A binder at this site must cover a mixed surface of helices and loops, where small hydrophobic side chains lie among amides, charged groups and exposed backbone. Any polar group it buries gives up water and needs a suitable partner in return. The target is a carboxymuconolactone decarboxylase-like domain-containing protein, and the binder is a nanobody, followed here through a ranked series of variants.

Target sequence: MPDQSAPEELKAIAPKLVEVTNNVLFGDVWKRPGLSPRDRSLVTVSTLAALYRSEQLDHHLGVALNNGLSVEELSEAITHLAFYAGWPNAMTAITRLKKIADERAPS

Starting nanobody: QVQLQESGGGLVQPGGSLRLSCAASGFDIGYAWMYWVRQAPEKGLEWVSTIGTDGQDIYYADSVKGRFTVSRDNAKNTLYLQMNSLKPEDAAQYYCAKGDSTWFKPSKFYRGQGTQVTVSS

Modelled complex:
Amino acid sequence: MPDQSAPEELKAIAPKLVEVTNNVLFGDVWKRPGLSPRDRSLVTVSTLAALYRSEQLDHHLGVALNNGLSVEELSEAITHLAFYAGWPNAMTAITRLKKIADERAPS
Amino acid sequence: QVQLQESGGGLVQPGGSLRLSCAASGFDIGYAWMYWVRQAPEKGLEWVSTIGTDGQDIYYADSVKGRFTVSRDNAKNTLYLQMNSLKPEDAAQYYCAKGDSTWFKPSKFYRGQGTQVTVSS
Repeated sequence: MPDQSAPEELKAIAPKLVEVTNNVLFGDVWKRPGLSPRDRSLVTVSTLAALYRSEQLDHHLGVALNNGLSVEELSEAITHLAFYAGWPNAMTAITRLKKIADERAPS
Repeated sequence: QVQLQESGGGLVQPGGSLRLSCAASGFDIGYAWMYWVRQAPEKGLEWVSTIGTDGQDIYYADSVKGRFTVSRDNAKNTLYLQMNSLKPEDAAQYYCAKGDSTWFKPSKFYRGQGTQVTVSS
């Protein structure tokens, strides 16, 4: 599984938050065997989309693609959550997914 | 430390075939979207193909569609490019690449030394 870390520039203003993010969230919880990195990414993307956390969603859509979720699978997940979290949340999430997919397959 | 080593290039006649390999070390390609790019003399890098981690997301540049096939063998940590029906315009140094995906903006690609493909007319 690829390493994740908090944005380094936040260390100047929130060193403890960065430390806990890197060591506990990414260094421990994400590495626990009870869910695969793929499944953790699906949970994370779905939660961020539902709570309308677009900045963190951009990061975690990329992580999800690296953890084995395909563009098609993420599209299905976002389509599904539209009926539980709201249509505008899903439209924002799918728009951001398209941008990331286009960046990985330029024309 | 990420290392990529391309091989399988050579001299081929138009219409011929070559199969390129890319051996990866220092990371698990099973967790990386991988790319083929190429560079002809005095030209910029041209994107050729993209393949997702499980081989489900596969994309090609229009100039190579139907002729090139990208594949991966995650157990061998190796990426492949099968090139059929080669044309003189396919002659280039071919590189495999991996993106650095920190915080939704990959800022650079890691690539190997490349392998030369020459198509003689």

All structures, and all verdicts on whether a mutation helps or harms binding, are computed rather than measured. Numbering is sequential along each chain and follows no antibody scheme. Each candidate is one mutation of the current lead, which at first is the starting nanobody.

The first candidate is T50Y in CDR2, and the model says it greatly weakens the interface. The binder's T50 rests against target R104 and hydrogen bonds to its backbone. With tyrosine, no reliable pose emerges. The ring probably cannot fit where a short side chain brings its hydroxyl so close to the target's main chain.

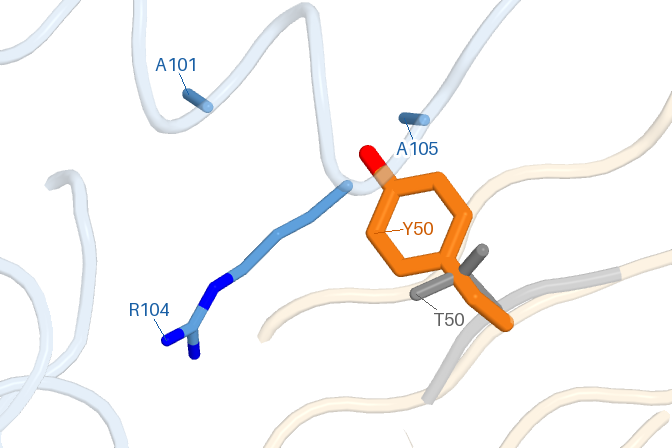
T50Y overlaid on the earlier pose, with the old side chain gray, the new one orange, and target A101, R104 and A105 blue. These views use one predicted model apiece and draw its polar contacts as dashes; some don't hold up in repeat predictions, and the text doesn't count them.

All told, the Y31F variant is predicted to bind more weakly. In CDR1, Y31 lies against target M1, P2, P37 and N67. Phenylalanine keeps the ring and loses only the hydroxyl, yet the complex can no longer be placed with confidence. The polar tip seems to matter, although no specific hydrogen bond accounts for it.

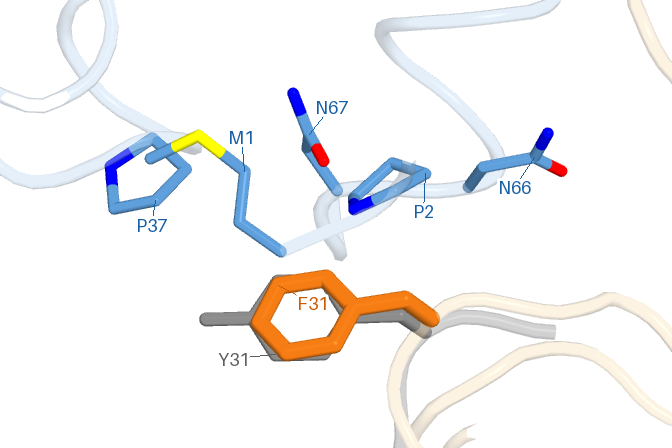
Y31F with target M1, P2, P37, N66 and N67.

Next to the current lead, the W103P variant is expected to bind better. The CDR3 tryptophan hydrogen bonds to the backbone of target S5 and touches S5, A6, P7 and H59, whereas proline meets Q4 and H59. A smaller footprint does not explain a gain, but proline restricts the backbone and may favor a useful loop shape. W103P is carried forward.

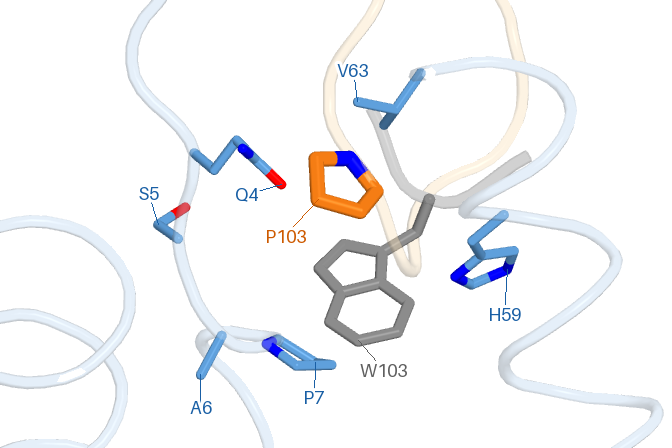
W103P with target Q4, S5, A6, P7 and H59.

Modeling suggests that, upon G30S, the binder retains about the same affinity. Glycine and serine both only graze target N66 from this CDR1 position. Elsewhere, binder T53 gains a hydrogen bond to the backbone of target G68, without an evident net benefit. The current lead keeps G30.

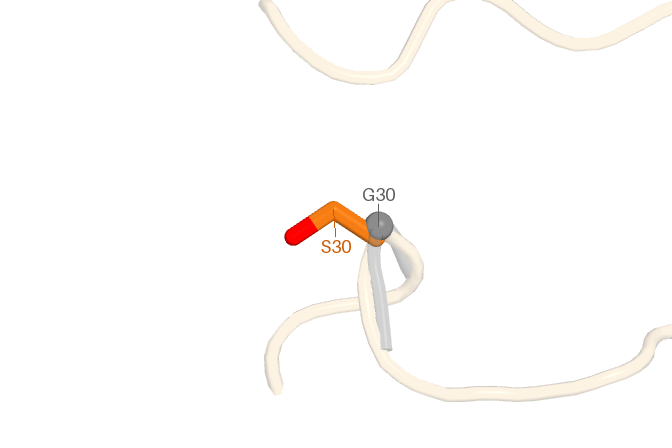
G30S, with no target residue near enough to be drawn.

The model says Y35F weakens the interface severely. Y35 in CDR1 sits against target R104, and the phenylalanine variant has no dependable pose. Since only the hydroxyl is removed, that group may support the polar surroundings of the arginine or help organize the nanobody's own binding face.

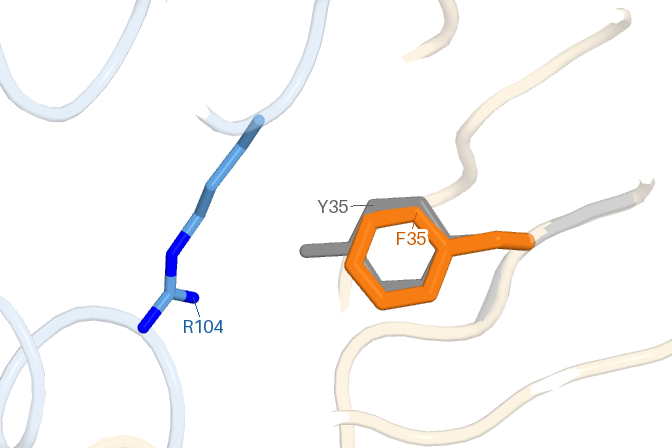
Y35F overlaid on the earlier pose, beside target R104.

All told, the D57E variant is computed to bind far more weakly. D57 in CDR2 fits against target S70 and V71 and hydrogen bonds to the V71 backbone. Glutamate preserves the charge but yields no trustworthy pose. Its extra methylene plausibly carries the carboxylate past the backbone partner, making reach the likely issue.

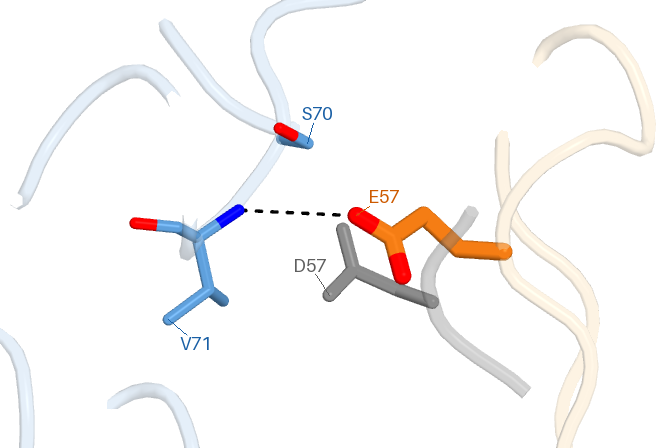
D57E with target S70 and V71.

Next to the current lead, the T102G variant is predicted to bind better, and the pose shifts. The CDR3 threonine brushes target S5, while the glycine lies loosely by target E103 and R104. Binder F104 leaves target P7, and binder P103 reaches target P106. New hydrogen bonds link the binder's D100 backbone to target R104 and binder T53 to the target's G68 backbone. Glycine may permit a turn that directs CDR3 toward the target's C-terminal end. T102G is kept alongside W103P.

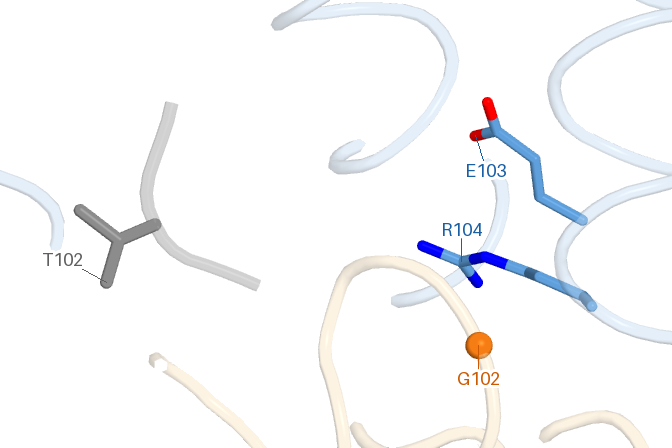
T102G with target E103 and R104, the old binder overlaid on the new pose.

Modeling suggests that, upon D54T, the binder gains affinity. The CDR2 aspartate sits near target E73, another negative charge, and neutral threonine presumably relieves that repulsion while settling against target G68. Binder W33 and the D100 backbone now engage target N66, and binder S101 meets target V63. In exchange, the binder loses W33's contact with V71, Y35's packing against R104 and T53's hydrogen bond to G68. D54T joins the current lead.

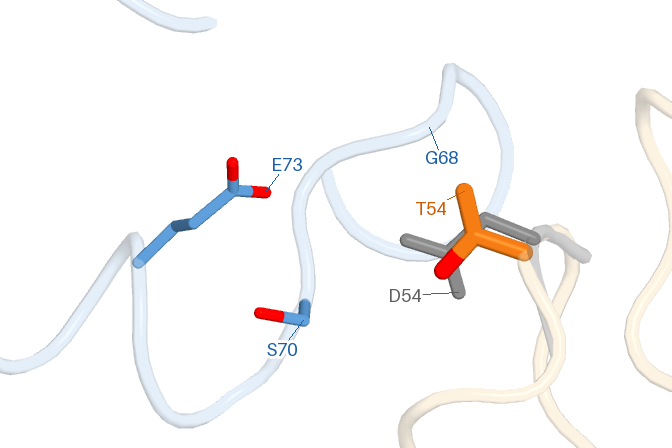
D54T with target G68, S70 and E73.

The model says S101Y leaves the interface about as strong as before. S101 in CDR3 touches target V63 and hydrogen bonds through its backbone to target R104. Tyrosine keeps both, spreads over target P2, Q4, G62 and N66, and bonds to the P2 backbone. The cost of desolvating and ordering it may cancel the added contact. Serine stays.

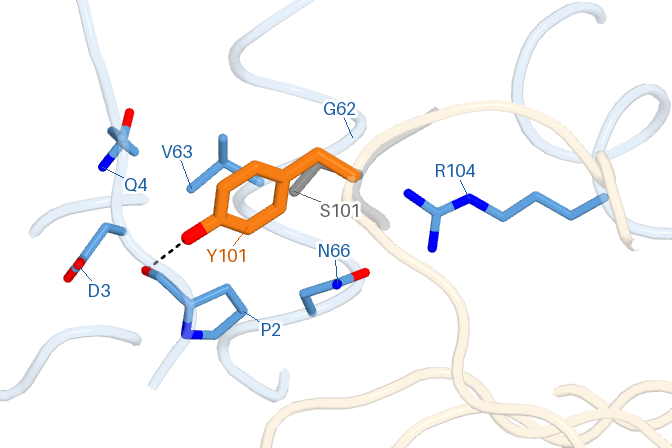
S101Y with target P2, Q4, G62, V63, N66 and R104.

All told, the W33Y variant is expected to bind much more weakly. W33 in CDR1 covers target L65, N66 and R104 and hydrogen bonds to the L65 backbone. Tyrosine loses that bond and the N66 contact. Binder T53 also loses a bond to the L65 backbone, and binder Y31 slips off target P37 and N67. New contacts from binder Y35, Q56 and D100 do not compensate, suggesting that the indole's shape and NH position anchor this region.

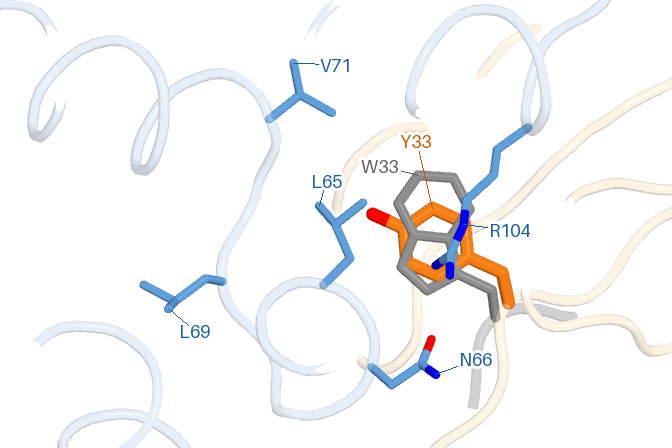
W33Y with target L65, N66, L69, V71 and R104.

Next to the current lead, the T50Q variant is modeled as binding far worse. Threonine still hydrogen bonds to the backbone of target R104, while glutamine gives no credible pose. An amide can form hydrogen bonds too, but this one probably extends too far, consistent with the tyrosine result.

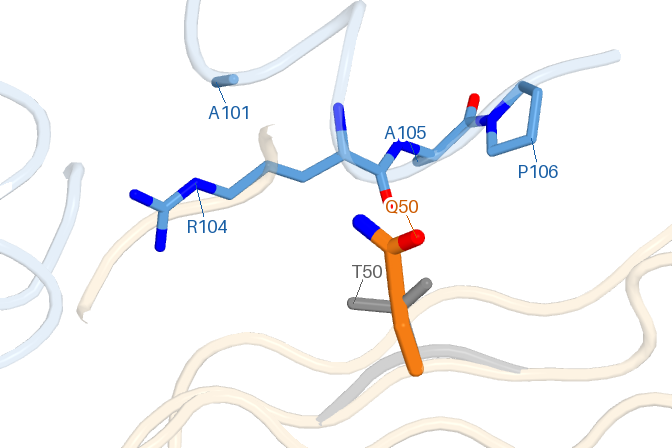
T50Q overlaid on the earlier pose, with target A101, R104, A105 and P106.

Modeling suggests that, upon Y31L, the binder loses affinity. Leucine holds on to target M1 but gives up P2, P37 and N67, and binder T53 loses its bond to the target's L65 backbone. Taken with Y31F, this implies that hydrophobicity alone is insufficient and that tyrosine's full reach and polar tip suit the patch.

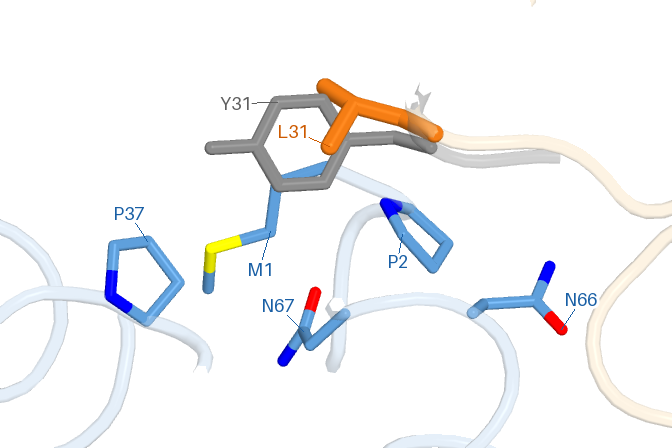
Y31L with target M1, P2, P37, N66 and N67.

The model says F104Q sharply weakens the interface. In the current lead, this CDR3 phenylalanine lies against target R104 and P106 and shares a main-chain hydrogen bond with target E103. Glutamine makes no lasting contact. Despite some gains elsewhere, binder W33 and D100 lose their interactions with target N66, and S101 leaves target V63. The ring likely holds the loop where the two backbones can pair.

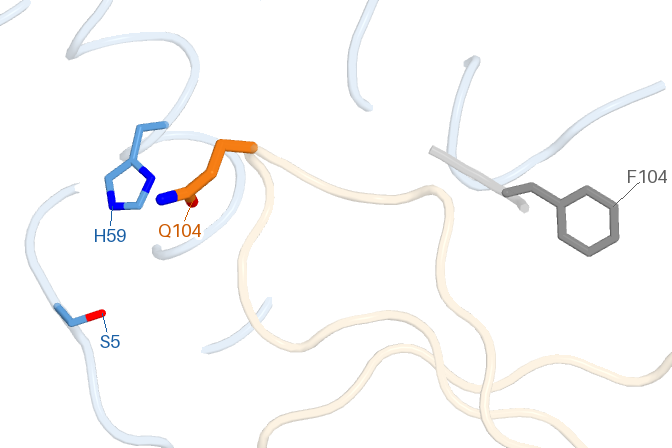
F104Q with target S5 and H59, the old binder overlaid on the new pose.

All told, the Y35F variant, now built on a lead carrying T102G and D54T, is predicted to bind far more weakly. Binder Y35 only skims target R104 in this background, yet removing its hydroxyl again leaves no reliable pose. Direct contacts do not explain so large an effect, which points toward a structural role.

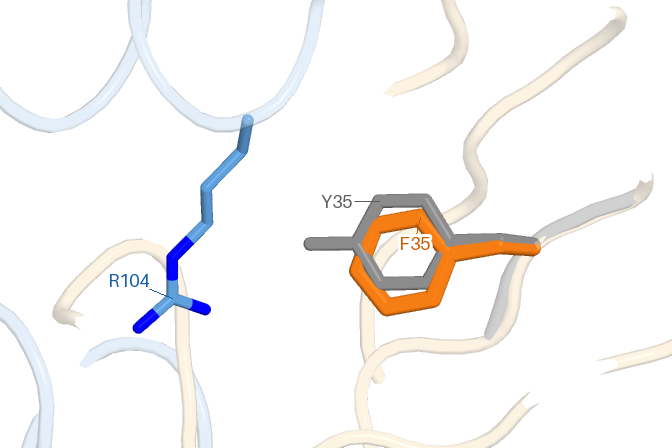
Y35F overlaid on the pose of the current lead, beside target R104.

Next to the current lead, the T50E variant is computed to bind much worse. A carboxylate near target R104 might look attractive, but binder T50 bonds to that residue's backbone, and glutamate produces no convincing pose. Aromatic, amide and acidic replacements all fare badly here, with their greater size the simplest shared explanation.

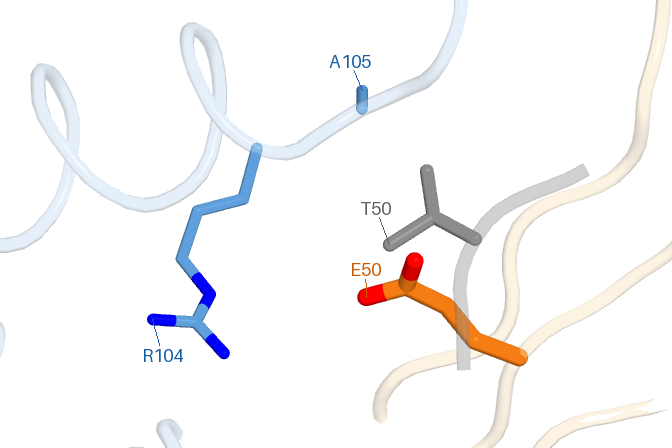
T50E with target R104 and A105.

Modeling suggests that, upon Y59K, the binder loses affinity. Both side chains reach target A105 from CDR2. With lysine, binder Y35 regains its packing against target R104, but binder T53 loses its bond to target L65 and T54 parts from target G68. The rigid ring may seat CDR2 better than a flexible, charged chain does.

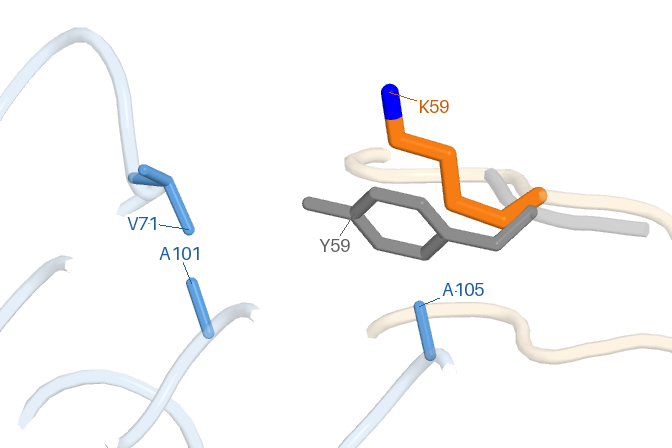
Y59K with target V71, A101 and A105.

The model says D100H weakens the interface. D100 in CDR3 hydrogen bonds through its backbone to target N66, whereas histidine makes only glancing contact with target N66 and R104. Histidine has the same backbone atoms, so the side chain probably acts by altering how the loop presents them.

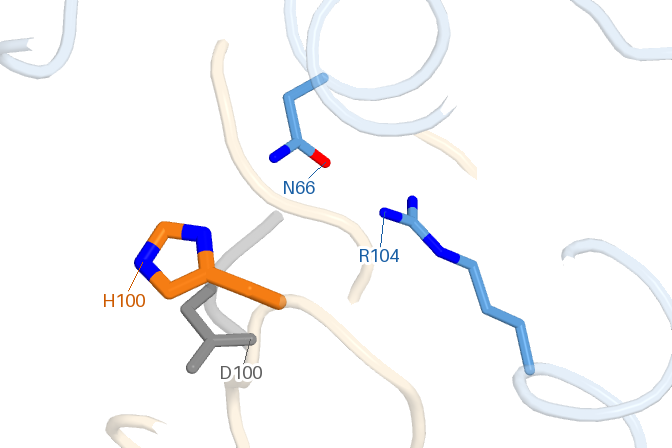
D100H with target N66 and R104.

All told, the Q56S variant is expected to bind about as well as the current lead. Q56 in CDR2 leans on target S70, which the shorter serine hardly reaches. That contact appears to contribute little, and the mutation is not carried forward.

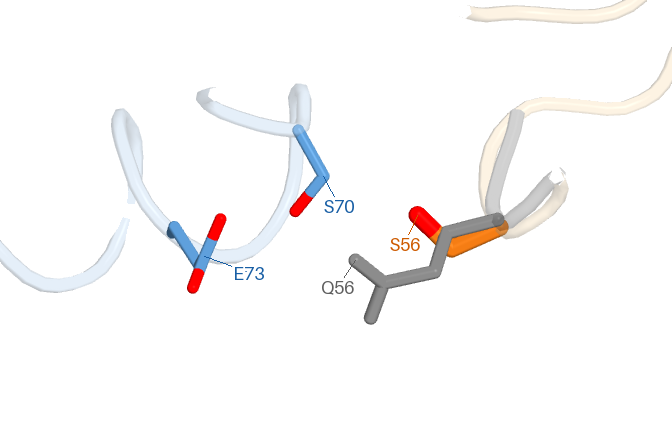
Q56S with target S70 and E73.

Next to the current lead, the Y35R variant is predicted to bind worse. Arginine makes fuller contact with target R104 than tyrosine does, which also brings like charges together. Binder W33, W47 and T50 gain contacts with target V71, S107 and A105, respectively, but Y31 loses target P37, and W33 and D100 lose their hold on target N66. The predicted penalty is milder than for phenylalanine, perhaps because arginine still offers a polar end.

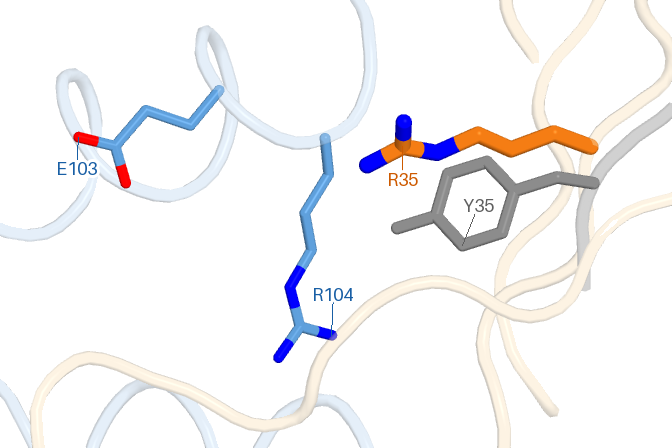
Y35R with target E103 and R104.

The best design overall is W103P+T102G+D54T. It ranks far above the starting nanobody in predicted binding, and its modeled interface is of moderate confidence.

Final sequence: QVQLQESGGGLVQPGGSLRLSCAASGFDIGYAWMYWVRQAPEKGLEWVSTIGTTGQDIYYADSVKGRFTVSRDNAKNTLYLQMNSLKPEDAAQYYCAKGDSGPFKPSKFYRGQGTQVTVSS

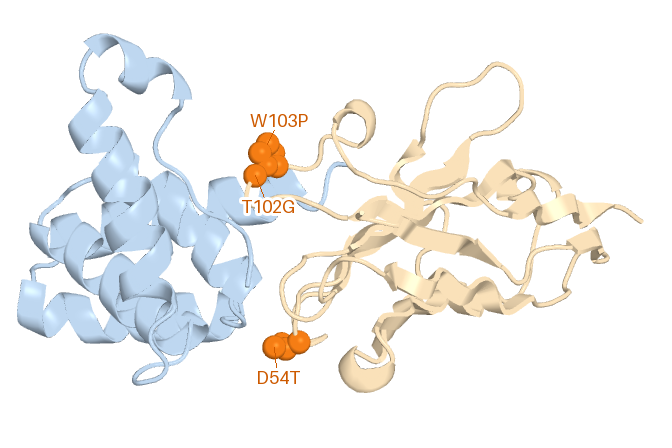
The final complex, with the target pale blue, the binder pale orange, and the side chains of W103P+T102G+D54T as orange spheres.

The predictions favor a binder that grips two stretches of this target, L65 to V71 and E103 to P106, by combining aromatic packing with hydrogen bonds to the target's backbone. In CDR1, that means tryptophan at 33 to bridge target L65 and R104, and tyrosines at 31 and 35 with their hydroxyls intact. In CDR2, they favor short polar side chains for backbone bonding, threonine at 50 and aspartate at 57, with neutral threonine at 54 and tyrosine at 59. Binder T53 and framework W47 also contact the target, though neither is varied here. In CDR3, the preferred arrangement has aspartate at 100, glycine and proline at 102 and 103, apparently to shape the loop, and phenylalanine at 104 against target R104 and P106.

Binder positions 30, 56 and 101 tolerate the mutations tried, with no predicted gain even where contact grows. The predictions argue against longer side chains at 50 or 57, an acid at 54 near target E73, and replacing the aromatics at 31, 33, 35, 59 and 104, where even a close chemical relative can be costly.